The antibody Fv covers an acidic, largely helical surface of the carrier domain-containing protein from Clostridiales bacterium. Glutamates are spread across this face, around a small hydrophobic patch of valine and tryptophan, and the heavy-chain loops make most of the starting contacts.

Target sequence: MRKKMLEIIKKHCALEEAVTEKSKLKDLSLDSLSFVAIIADIETELGIEFEIEELDINVWETAEDVLTATEEKINEKTHEK

Starting design: VH: EVQLVESGGGLVQPGGSLRLSCAASGFKLRFEHIHWVRQAPGKGLEWVAYIFPGSGSTSYADSVKGRFTISADTSKNTAYLQMNSLRAEDTAVYYCARTVYISRSSRGLRYWGQGTLVTVSS VL: DIQMTQSPSSLSASVGDRVTITCRASQSISSYLAWYQQKPGKAPKLLIYSASTLRSGVPSRFSGSGSGTDFTLTISSLQPEDFATYYCQQSYSTPWTFGQGTKVEIK

Modelled complex:
């Protein structure tokens, strides 16, 4: 799951470098449209939704932050945690 | 483990002020919606306000607009409810609670604190 | 504001009984409906969200149904630990609102 999400983020970056969990979103040269596209791909791939307030790239700091929020949504959807 | 702990309740005179705290652990407050819900003695639940600290977005029940302010300090992982111009009808146990958003219909309040009592009395 | 009306306000039932609690919204809220259980002196617990989705760890005797304006919570075989007050709550629009509660007493 985390590997897939990092691949989704990488797909929308202009950079050739690897995206890791520690990558800061501001350092990936993402704009607001690219971030919304990342979230839309995550939503489609994993069958979950984000609140409209969560679509603001400035809410988040690192790829890890997005991954952790996504994992919690999945855990809530599929089973006890 | 996810925990929410309220504090700051007490006895206050009408017209007074009080600030409640909701200390969060086991998650980053910045990325979650935090709600205050109150319950007057012997009565039902009443939603009061929410905040999404990551954006600063807030909303309030009409009964508290202009008197209560919800805020958060993400560096302390703590949300606050500033209550001004208190009235007898504000007497209640105040709970903080948190959602986990999967879809618009999944906005149930999954995690709750144990509450803090506010008594507004002469 | 969307008003949520629960029925009945209270009921008494025996262990093993099927219990049904209804909740009616003053306008359509699609499936944006949650059910909570609250025991005396305790915070509410979320039982059901999205009108019919049972939270992990909640016994399977609890179920929810409905969409739009009319919703039900069903306890298929009431147990002694189910003595509590039950609340519905809409999350369709702010201000979020709760029903007035239904107190379930065991005979």
């Amino acid at each position: 799951m985390r590997k897939k999400m990092l691949e989704i983020i990488k797909k929308h970056c202009a950079l050739e470098e690897a995206v890791t969990e520690k990558s800061k979103l501001k350092d990936l040269s993402l704009d607001s449209l690219s971030f919304v596209a990342i979230i839309a791909d995550i939503e489609t791939e994993l069958g979950i939704e984000f609140e409209i307030e969560e679509l603001d790239i400035n809410v988040w700091e690192t790829a890890e932050d997005v991954l952790t929020a996504t994992e919690e949504k999945i855990n809530e959807k599929t089973h006890e945690k | 483990e996810v925990q929410l702990v309220e504090s700051g309740g007490g006895l206050v005179q009408p017209g007074g002020s009080l600030r409640l705290s909701c200390a969060a652990s086991g998650f980053k407050l910045r990325f979650e919606h935090i709600h205050w819900v109150r319950q007057a003695p012997g009565k039902g639940l009443e939603w009061v306000a929410y905040i999404f600290p990551g954006s600063g977005s807030t909303s309030y029940a009409d009964s508290v607009k202009g008197r209560f302010t919800i805020s958060a300090d993400t560096s302390k992982n703590t949300a606050y409810l500033q209550m001004n111009s208190l009235r007898a009808e504000d007497t209640a146990v105040y709970y903080c609670a948190r959602t986990v958003y999967i879809s618009r219909s999944s906005r149930g309040l999954r995690y709750w604190g144990q509450g803090t009592l506010v008594t507004v009395s002469s | 504001d969307i008003q949520m009306t629960q029925s009945p306000s209270s009921l008494s039932a025996s262990v093993g009984d099927r219990v049904t609690i209804t909740c009616r919204a003053s306008q359509s809220i699609s499936s944006y409906l949650a059910w909570y259980q609250q025991k005396p002196g305790k915070a509410p617990k979320l039982l059901i969200y999205s009108a019919s989705t049972l939270r992990s760890g909640v016994p399977s005797r609890f179920s929810g149904s409905g969409s739009g304006t009319d919703f039900t919570l069903t306890i298929s075989s009431l147990q002694p630990e189910d003595f509590a007050t039950y609340y519905c709550q809409q999350s369709y629009s702010t201000p979020w609102t709760f029903g007035q509660g239904t107190k379930v007493e065991i005979k």

All structures and effects on binding are computational predictions, and none has been measured experimentally. Residues are numbered sequentially along each chain.

The first mutant, heavy-chain S57→D in CDR-H2, ranks far lower than the starting design. The serine lies against target E53 and hydrogen bonds to it. The mutant cannot be placed reliably on the target, so its contacts are unknown, but replacing a hydroxyl with a carboxylate beside a glutamate probably turns attraction into repulsion.

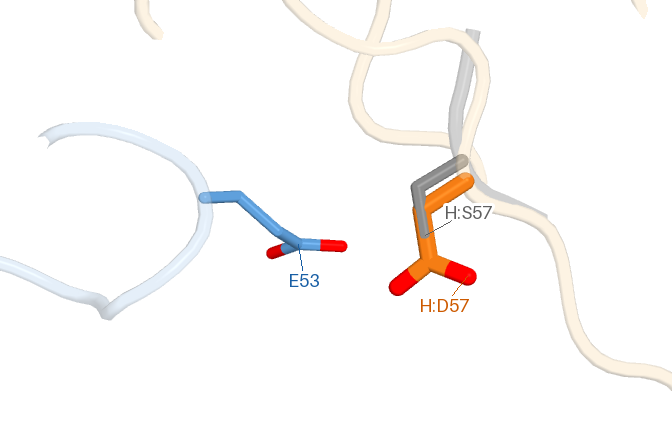
Heavy-chain S57→D is overlaid on the earlier pose near target E53, with the old side chain in gray, the new one in orange and the target residue in blue. In every panel, a dashed line is a polar contact in that particular model; the text goes by what most predictions agree on, which may be fewer bonds.

Combining heavy-chain Y50→A, S57→N and R98→G gives a mutant that scores far below the starting design. Heavy-chain Y50 and S57 originally hydrogen bond to target E53, while R98 in CDR-H3 forms a salt bridge with target E72. No dependable binding mode emerges after the edits. Disturbing the partners of both glutamates is a plausible cause, although the cost of each edit cannot be separated.

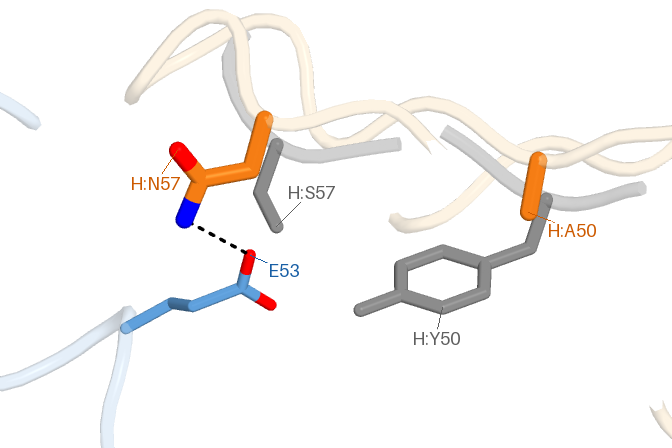
Heavy-chain S57→N and Y50→A are shown with target E53.

With light-chain S56→G in CDR-L2, predicted affinity rises. The serine rests against target H79, whereas the glycine makes a backbone-to-backbone hydrogen bond with it. The backbones of light-chain L54 and V58 also gain hydrogen bonds to target K81, and heavy-chain V100 gains contact with target K73. Removing the side chain seems to let the target's C-terminal tail settle along the light-chain backbone. This mutant becomes the current lead.

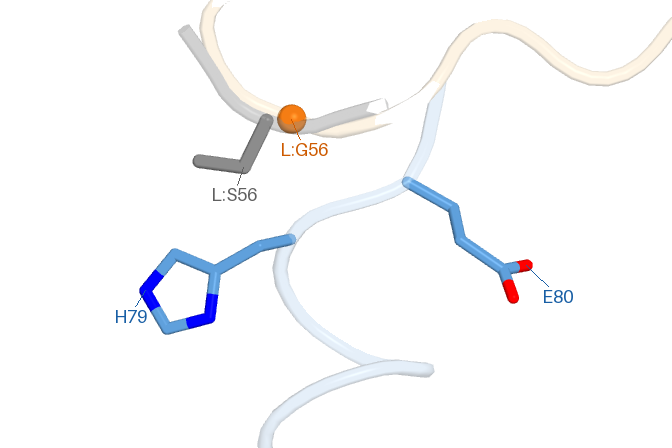
Light-chain S56→G appears beside target H79 and E80.

Heavy-chain H33→N in CDR-H1 ranks far lower than the current lead. The histidine sits against target E51 and hydrogen bonds to target E53, while the asparagine mutant has no well-defined placement. The shorter amide may be unable to span both glutamates as the imidazole does.

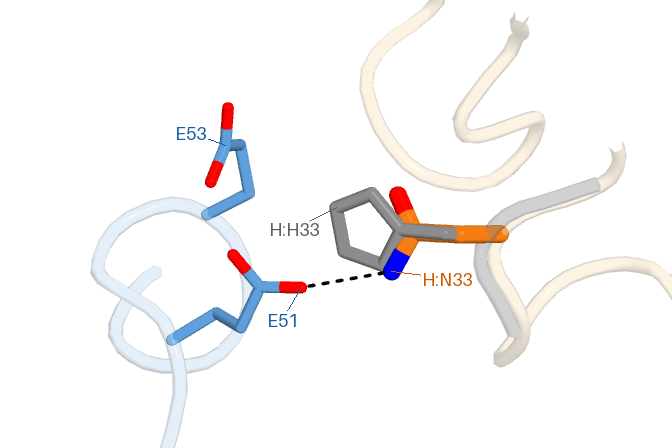
Target E51 and E53 are drawn with heavy-chain H33→N.

With heavy-chain F31→I, also in CDR-H1, the modelled interaction gets weaker. Phenylalanine covers target V59, W60 and D65, but isoleucine reaches only W60. Heavy-chain K28 gains a salt bridge with target E61 and packing against D65, which apparently do not compensate for poorer coverage of the hydrophobic patch.

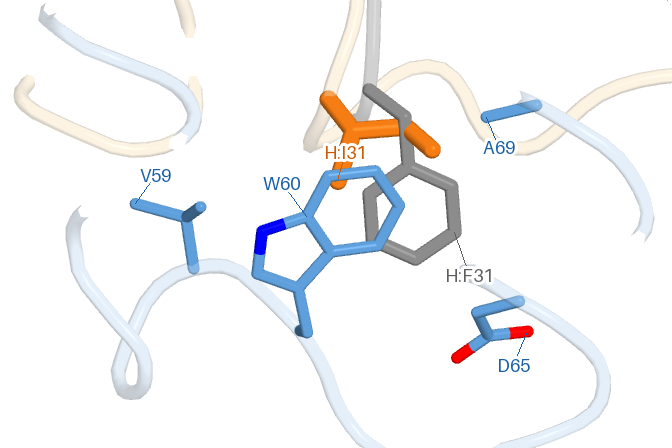
Heavy-chain F31→I is shown among target V59, W60, D65 and A69.

The mutant carrying heavy-chain E32→K, R104→K and R110→K scores above the current lead. In CDR-H1, E32 holds a negative charge close to target E72, and lysine converts that pairing into a salt bridge. The CDR-H3 edits change less: position 104 still only grazes target E49, and K110 retains the packing and salt bridge with target E76. Heavy-chain V100 loses contact with target K73, and light-chain R55 loses a salt bridge to target E76. The charge reversal is the likeliest source of the gain, but no mutant isolates it. All three edits are carried forward.

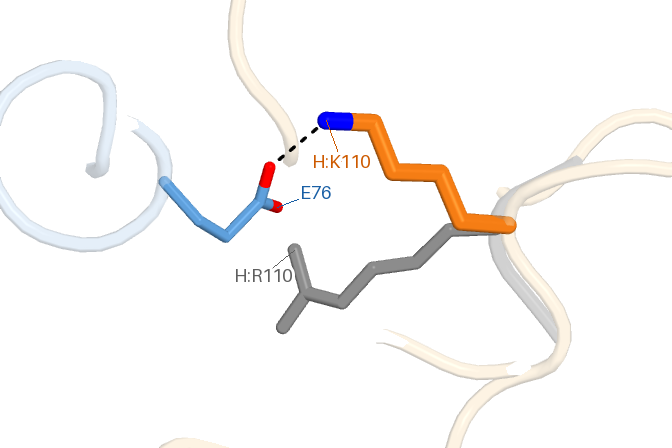
Heavy-chain R110→K is shown next to target E76.

On introducing heavy-chain F52→Y in CDR-H2, predicted affinity falls. Tyrosine keeps the ring's contacts with target E53, E54 and V59 and adds a hydrogen bond to E54. Elsewhere, heavy-chain Y101 trades its hydrogen bond with target K73 for one with the backbone of target F50, heavy-chain R98 loses its salt bridge to target E72, and light-chain Y49 loses a hydrogen bond to target E80. Accommodating the hydroxyl may shift the interface at a cost greater than the local gain.

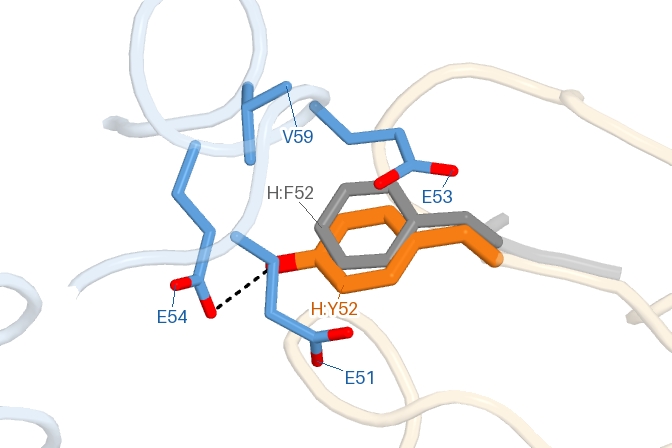
Heavy-chain F52→Y appears with target E51, E53, E54 and V59.

Heavy-chain Y101→E together with light-chain Y49→I and S52→H ranks about level with the current lead. In CDR-H3, Y101 lies across target E49, F50 and E51. Glutamate keeps the E51 contact and the backbone hydrogen bond to target K73, but brings like charge near target E51 and E54. Light-chain I49, a framework residue, gives up the tyrosine's hydrogen bond to target E80, and light-chain position 52 has little contact either way. New salt bridges from light-chain R55 to target E76 and E80 may offset the losses. The edits are not retained.

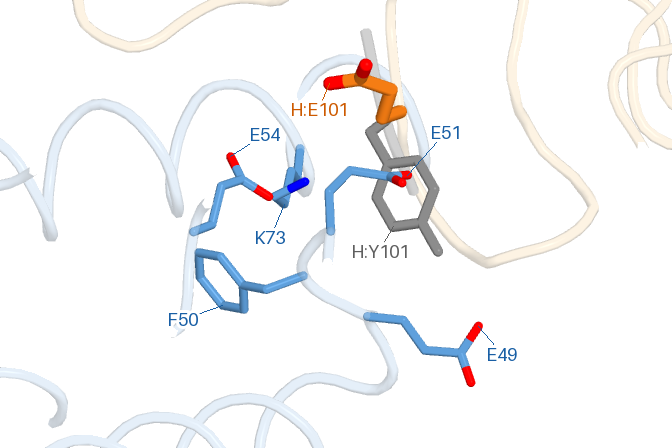
Heavy-chain Y101→E is drawn with target E49, F50, E51, E54 and K73.

Pairing heavy-chain T99→D with S103→G in CDR-H3 makes the modelled interaction stronger. The contacts do not explain why. Heavy-chain T99 has no persistent partner, its replacement puts a negative charge near target E51, and position 103 only brushes target E49 before and after. An effect on loop shape is possible, though neither edit can be credited alone. Both join the current lead.

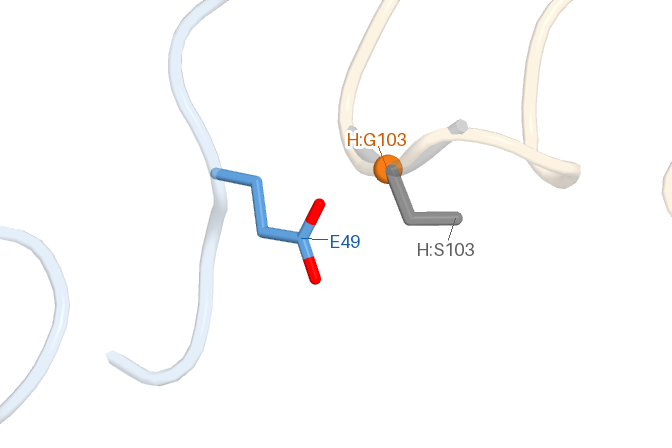
Heavy-chain S103→G is shown near target E49.

Light-chain T53→R in CDR-L2 leaves predicted affinity essentially unchanged. Both side chains lie against target E80, and arginine adds a salt bridge to it. An ion pair near the end of a chain may barely repay the cost of shedding water and ordering long side chains. The current lead keeps threonine.

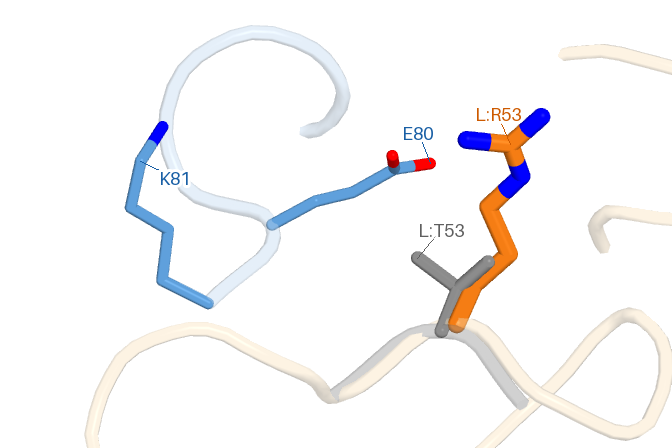
Target E80 and K81 are shown beside light-chain T53→R.

Heavy-chain G54→Y in CDR-H2 scores far below the current lead. Glycine scarcely reaches target V59, whereas tyrosine presses against target N58 and V59. However, heavy-chain H33 and S57 lose their hydrogen bonds to target E53, and heavy-chain F52 loses contact with target E54. The bulky ring probably displaces the loop from these partners.

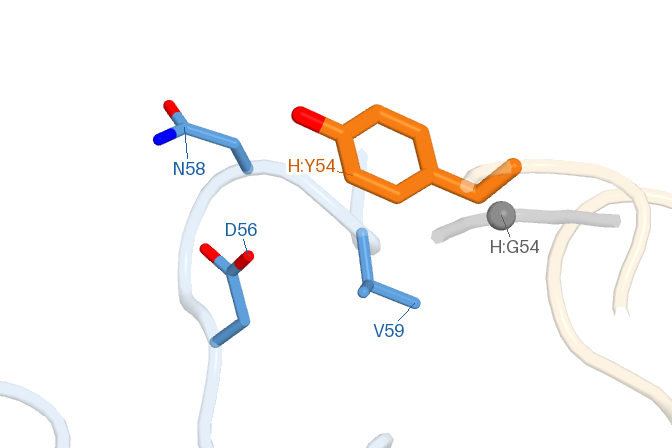
Heavy-chain G54→Y appears with target D56, N58 and V59.

The mutant with heavy-chain R30→M and light-chain Y49→K ranks lower. In CDR-H1, R30 hydrogen bonds to the backbone of target N58 and V59 and leans on E61, while methionine offers only nonpolar contact with V59. Light-chain K49 replaces the tyrosine's hydrogen bond to target E80 with salt bridges to E76 and E80. The hydrogen bonds from heavy-chain H33 and S57 to target E53 also disappear, suggesting that the heavy-chain losses outweigh the new ion pairs.

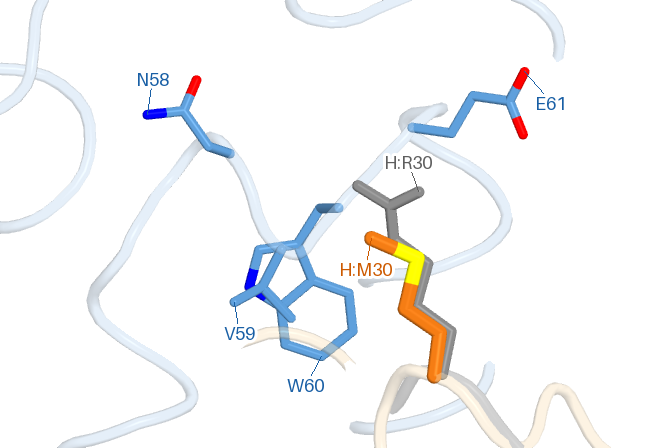
Heavy-chain R30→M is shown against target N58, V59, W60 and E61.

With heavy-chain F31→L and R98→H plus light-chain G56→Q, predicted affinity falls sharply. Leucine still touches target V59, W60 and D65, but histidine loses the salt bridge to target E72 and glutamine loses the backbone hydrogen bond to target H79. CDR-H3 also gives up the backbone pairing of I102 with target E49 and the salt bridge from K110 to target E76. These scattered polar losses could account for the decline, which cannot be assigned to one edit.

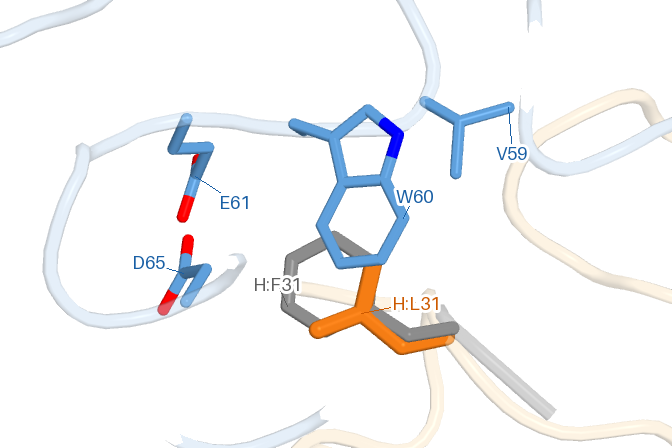
Heavy-chain F31→L is drawn with target V59, W60, E61 and D65.

Heavy-chain H33→N and F52→Y, combined with light-chain G56→L, make the modelled interaction much weaker. Histidine hydrogen bonds to target E51 and E53 in the current lead, but asparagine reaches only E51. Tyrosine again adds a hydrogen bond to target E54, and leucine exchanges the backbone bond to target H79 for packing along H79, E80 and K81. Both heavy-chain edits rank lower when made singly, so the leucine's share is uncertain.

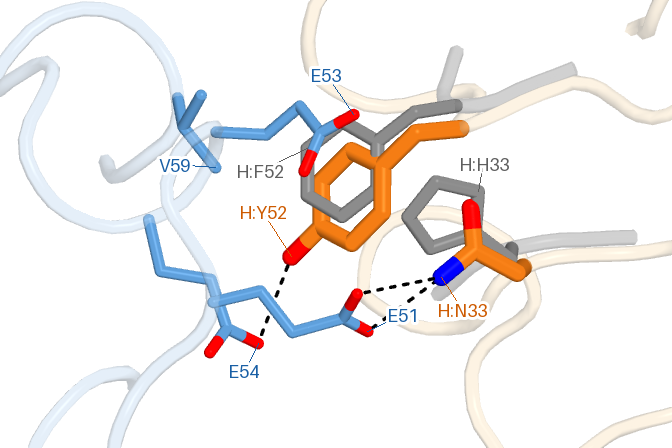
Heavy-chain F52→Y and H33→N appear with target E51, E53, E54 and V59.

Heavy-chain K110→H scores below the current lead. Histidine touches target E76 but does not reproduce the lysine's salt bridge, as expected for a shorter, mostly neutral side chain. The hydrogen bonds from heavy-chain S57 to target E53 and from heavy-chain I102 to target E49 are lost too. A full positive charge therefore seems preferable here.

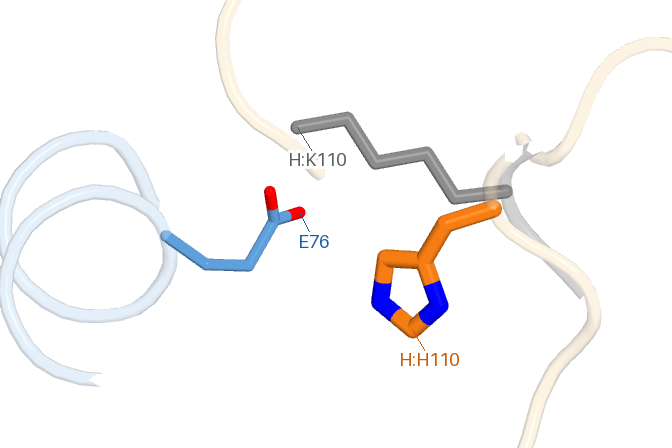
Target E76 is shown with heavy-chain K110→H.

For heavy-chain G54→A, predicted affinity falls. The added methyl group makes firmer contact with target V59, but heavy-chain S57 loses its hydrogen bond to target E53, and heavy-chain R30 and F52 lose packing against target E61 and E54, respectively. Together with the larger penalty for tyrosine, this suggests that the loop has little room for a side chain or depends on glycine's backbone freedom.

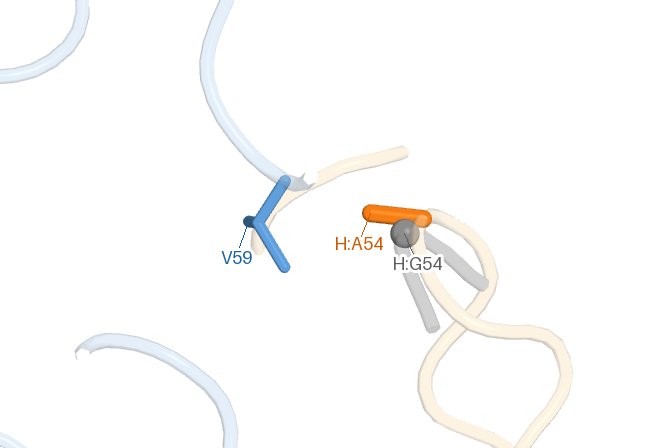
Heavy-chain G54→A is shown beside target V59.

Heavy-chain V100→A in CDR-H3 ranks far lower than the current lead. Valine rests against target E76, which alanine hardly reaches, and heavy-chain K110 gains packing on that glutamate. The penalty is large for so small a change in contacts, so the branched side chain may also support the shape of the loop.

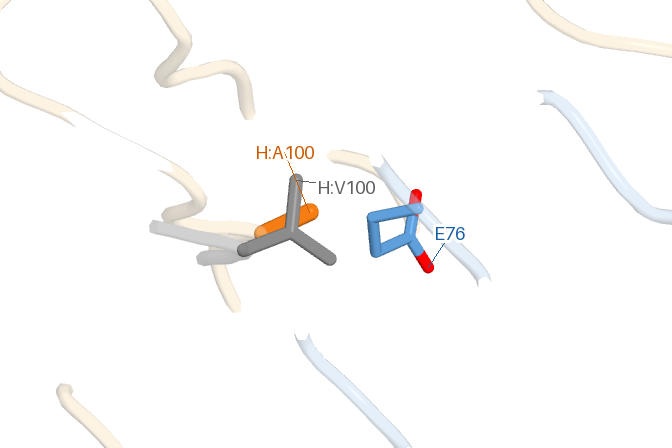
Heavy-chain V100→A appears next to target E76.

Light-chain L54→I in CDR-L2 scores about the same as the current lead. Both residues lie against target K81 and form the same backbone-to-backbone hydrogen bond, which should be fairly insensitive to side-chain branching. Leucine is retained.

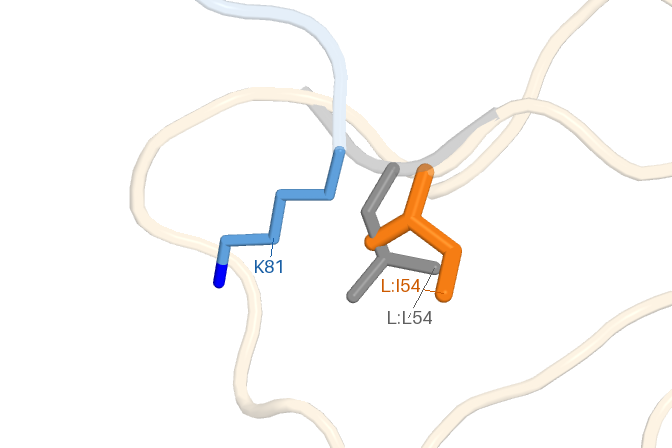
Light-chain L54→I is drawn with target K81.

The best design overall carries light-chain S56→G and heavy-chain E32→K, T99→D, S103→G, R104→K and R110→K. It ranks far higher than the starting design, and its interface is predicted with confidence.

Final design: VH: EVQLVESGGGLVQPGGSLRLSCAASGFKLRFKHIHWVRQAPGKGLEWVAYIFPGSGSTSYADSVKGRFTISADTSKNTAYLQMNSLRAEDTAVYYCARDVYIGKSSRGLKYWGQGTLVTVSS VL: DIQMTQSPSSLSASVGDRVTITCRASQSISSYLAWYQQKPGKAPKLLIYSASTLRGGVPSRFSGSGSGTDFTLTISSLQPEDFATYYCQQSYSTPWTFGQGTKVEIK

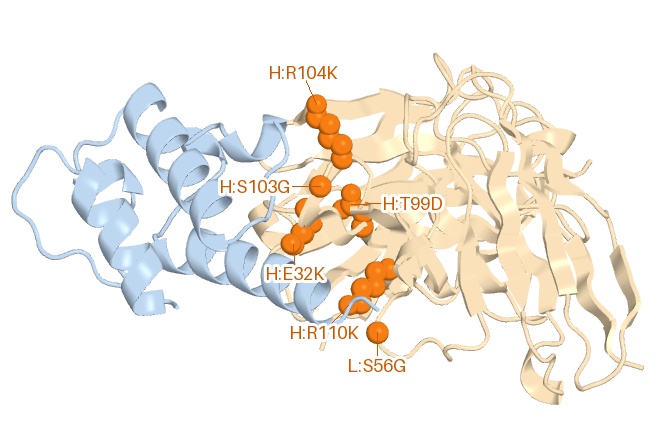
The final complex is shown with the target in pale blue, the binder in pale orange and the side chains that differ from the start as orange spheres.

The predictions favor a binder that meets this acidic face with well-placed positive charges. Heavy-chain K32 and R98 pair with target E72, heavy-chain K110 and light-chain R55 with target E76, and heavy-chain K28 and R107 with target D65 and E51, respectively. Target E53 is best served by the hydrogen-bond donors histidine and serine at heavy-chain positions 33 and 57. Nonpolar contact is best supplied by phenylalanine at heavy-chain positions 31 and 52, around target V59, and by valine at heavy-chain position 100. Glycine is preferred at heavy-chain position 54 and at light-chain position 56, where it appears to let CDR-L2 pair with the backbone of the target's tail.

The models disfavor an acid at heavy-chain position 57, added bulk at heavy-chain position 54, and shorter side chains at heavy-chain positions 33, 100 and 110. Charge alone is an incomplete guide, since acids at heavy-chain positions 99 and 101 are tolerated alongside other edits and an extra salt bridge to target E80 brings no clear gain. Above all, the predictions favor preserving the existing hydrogen bonds and salt bridges over adding a local contact that displaces them.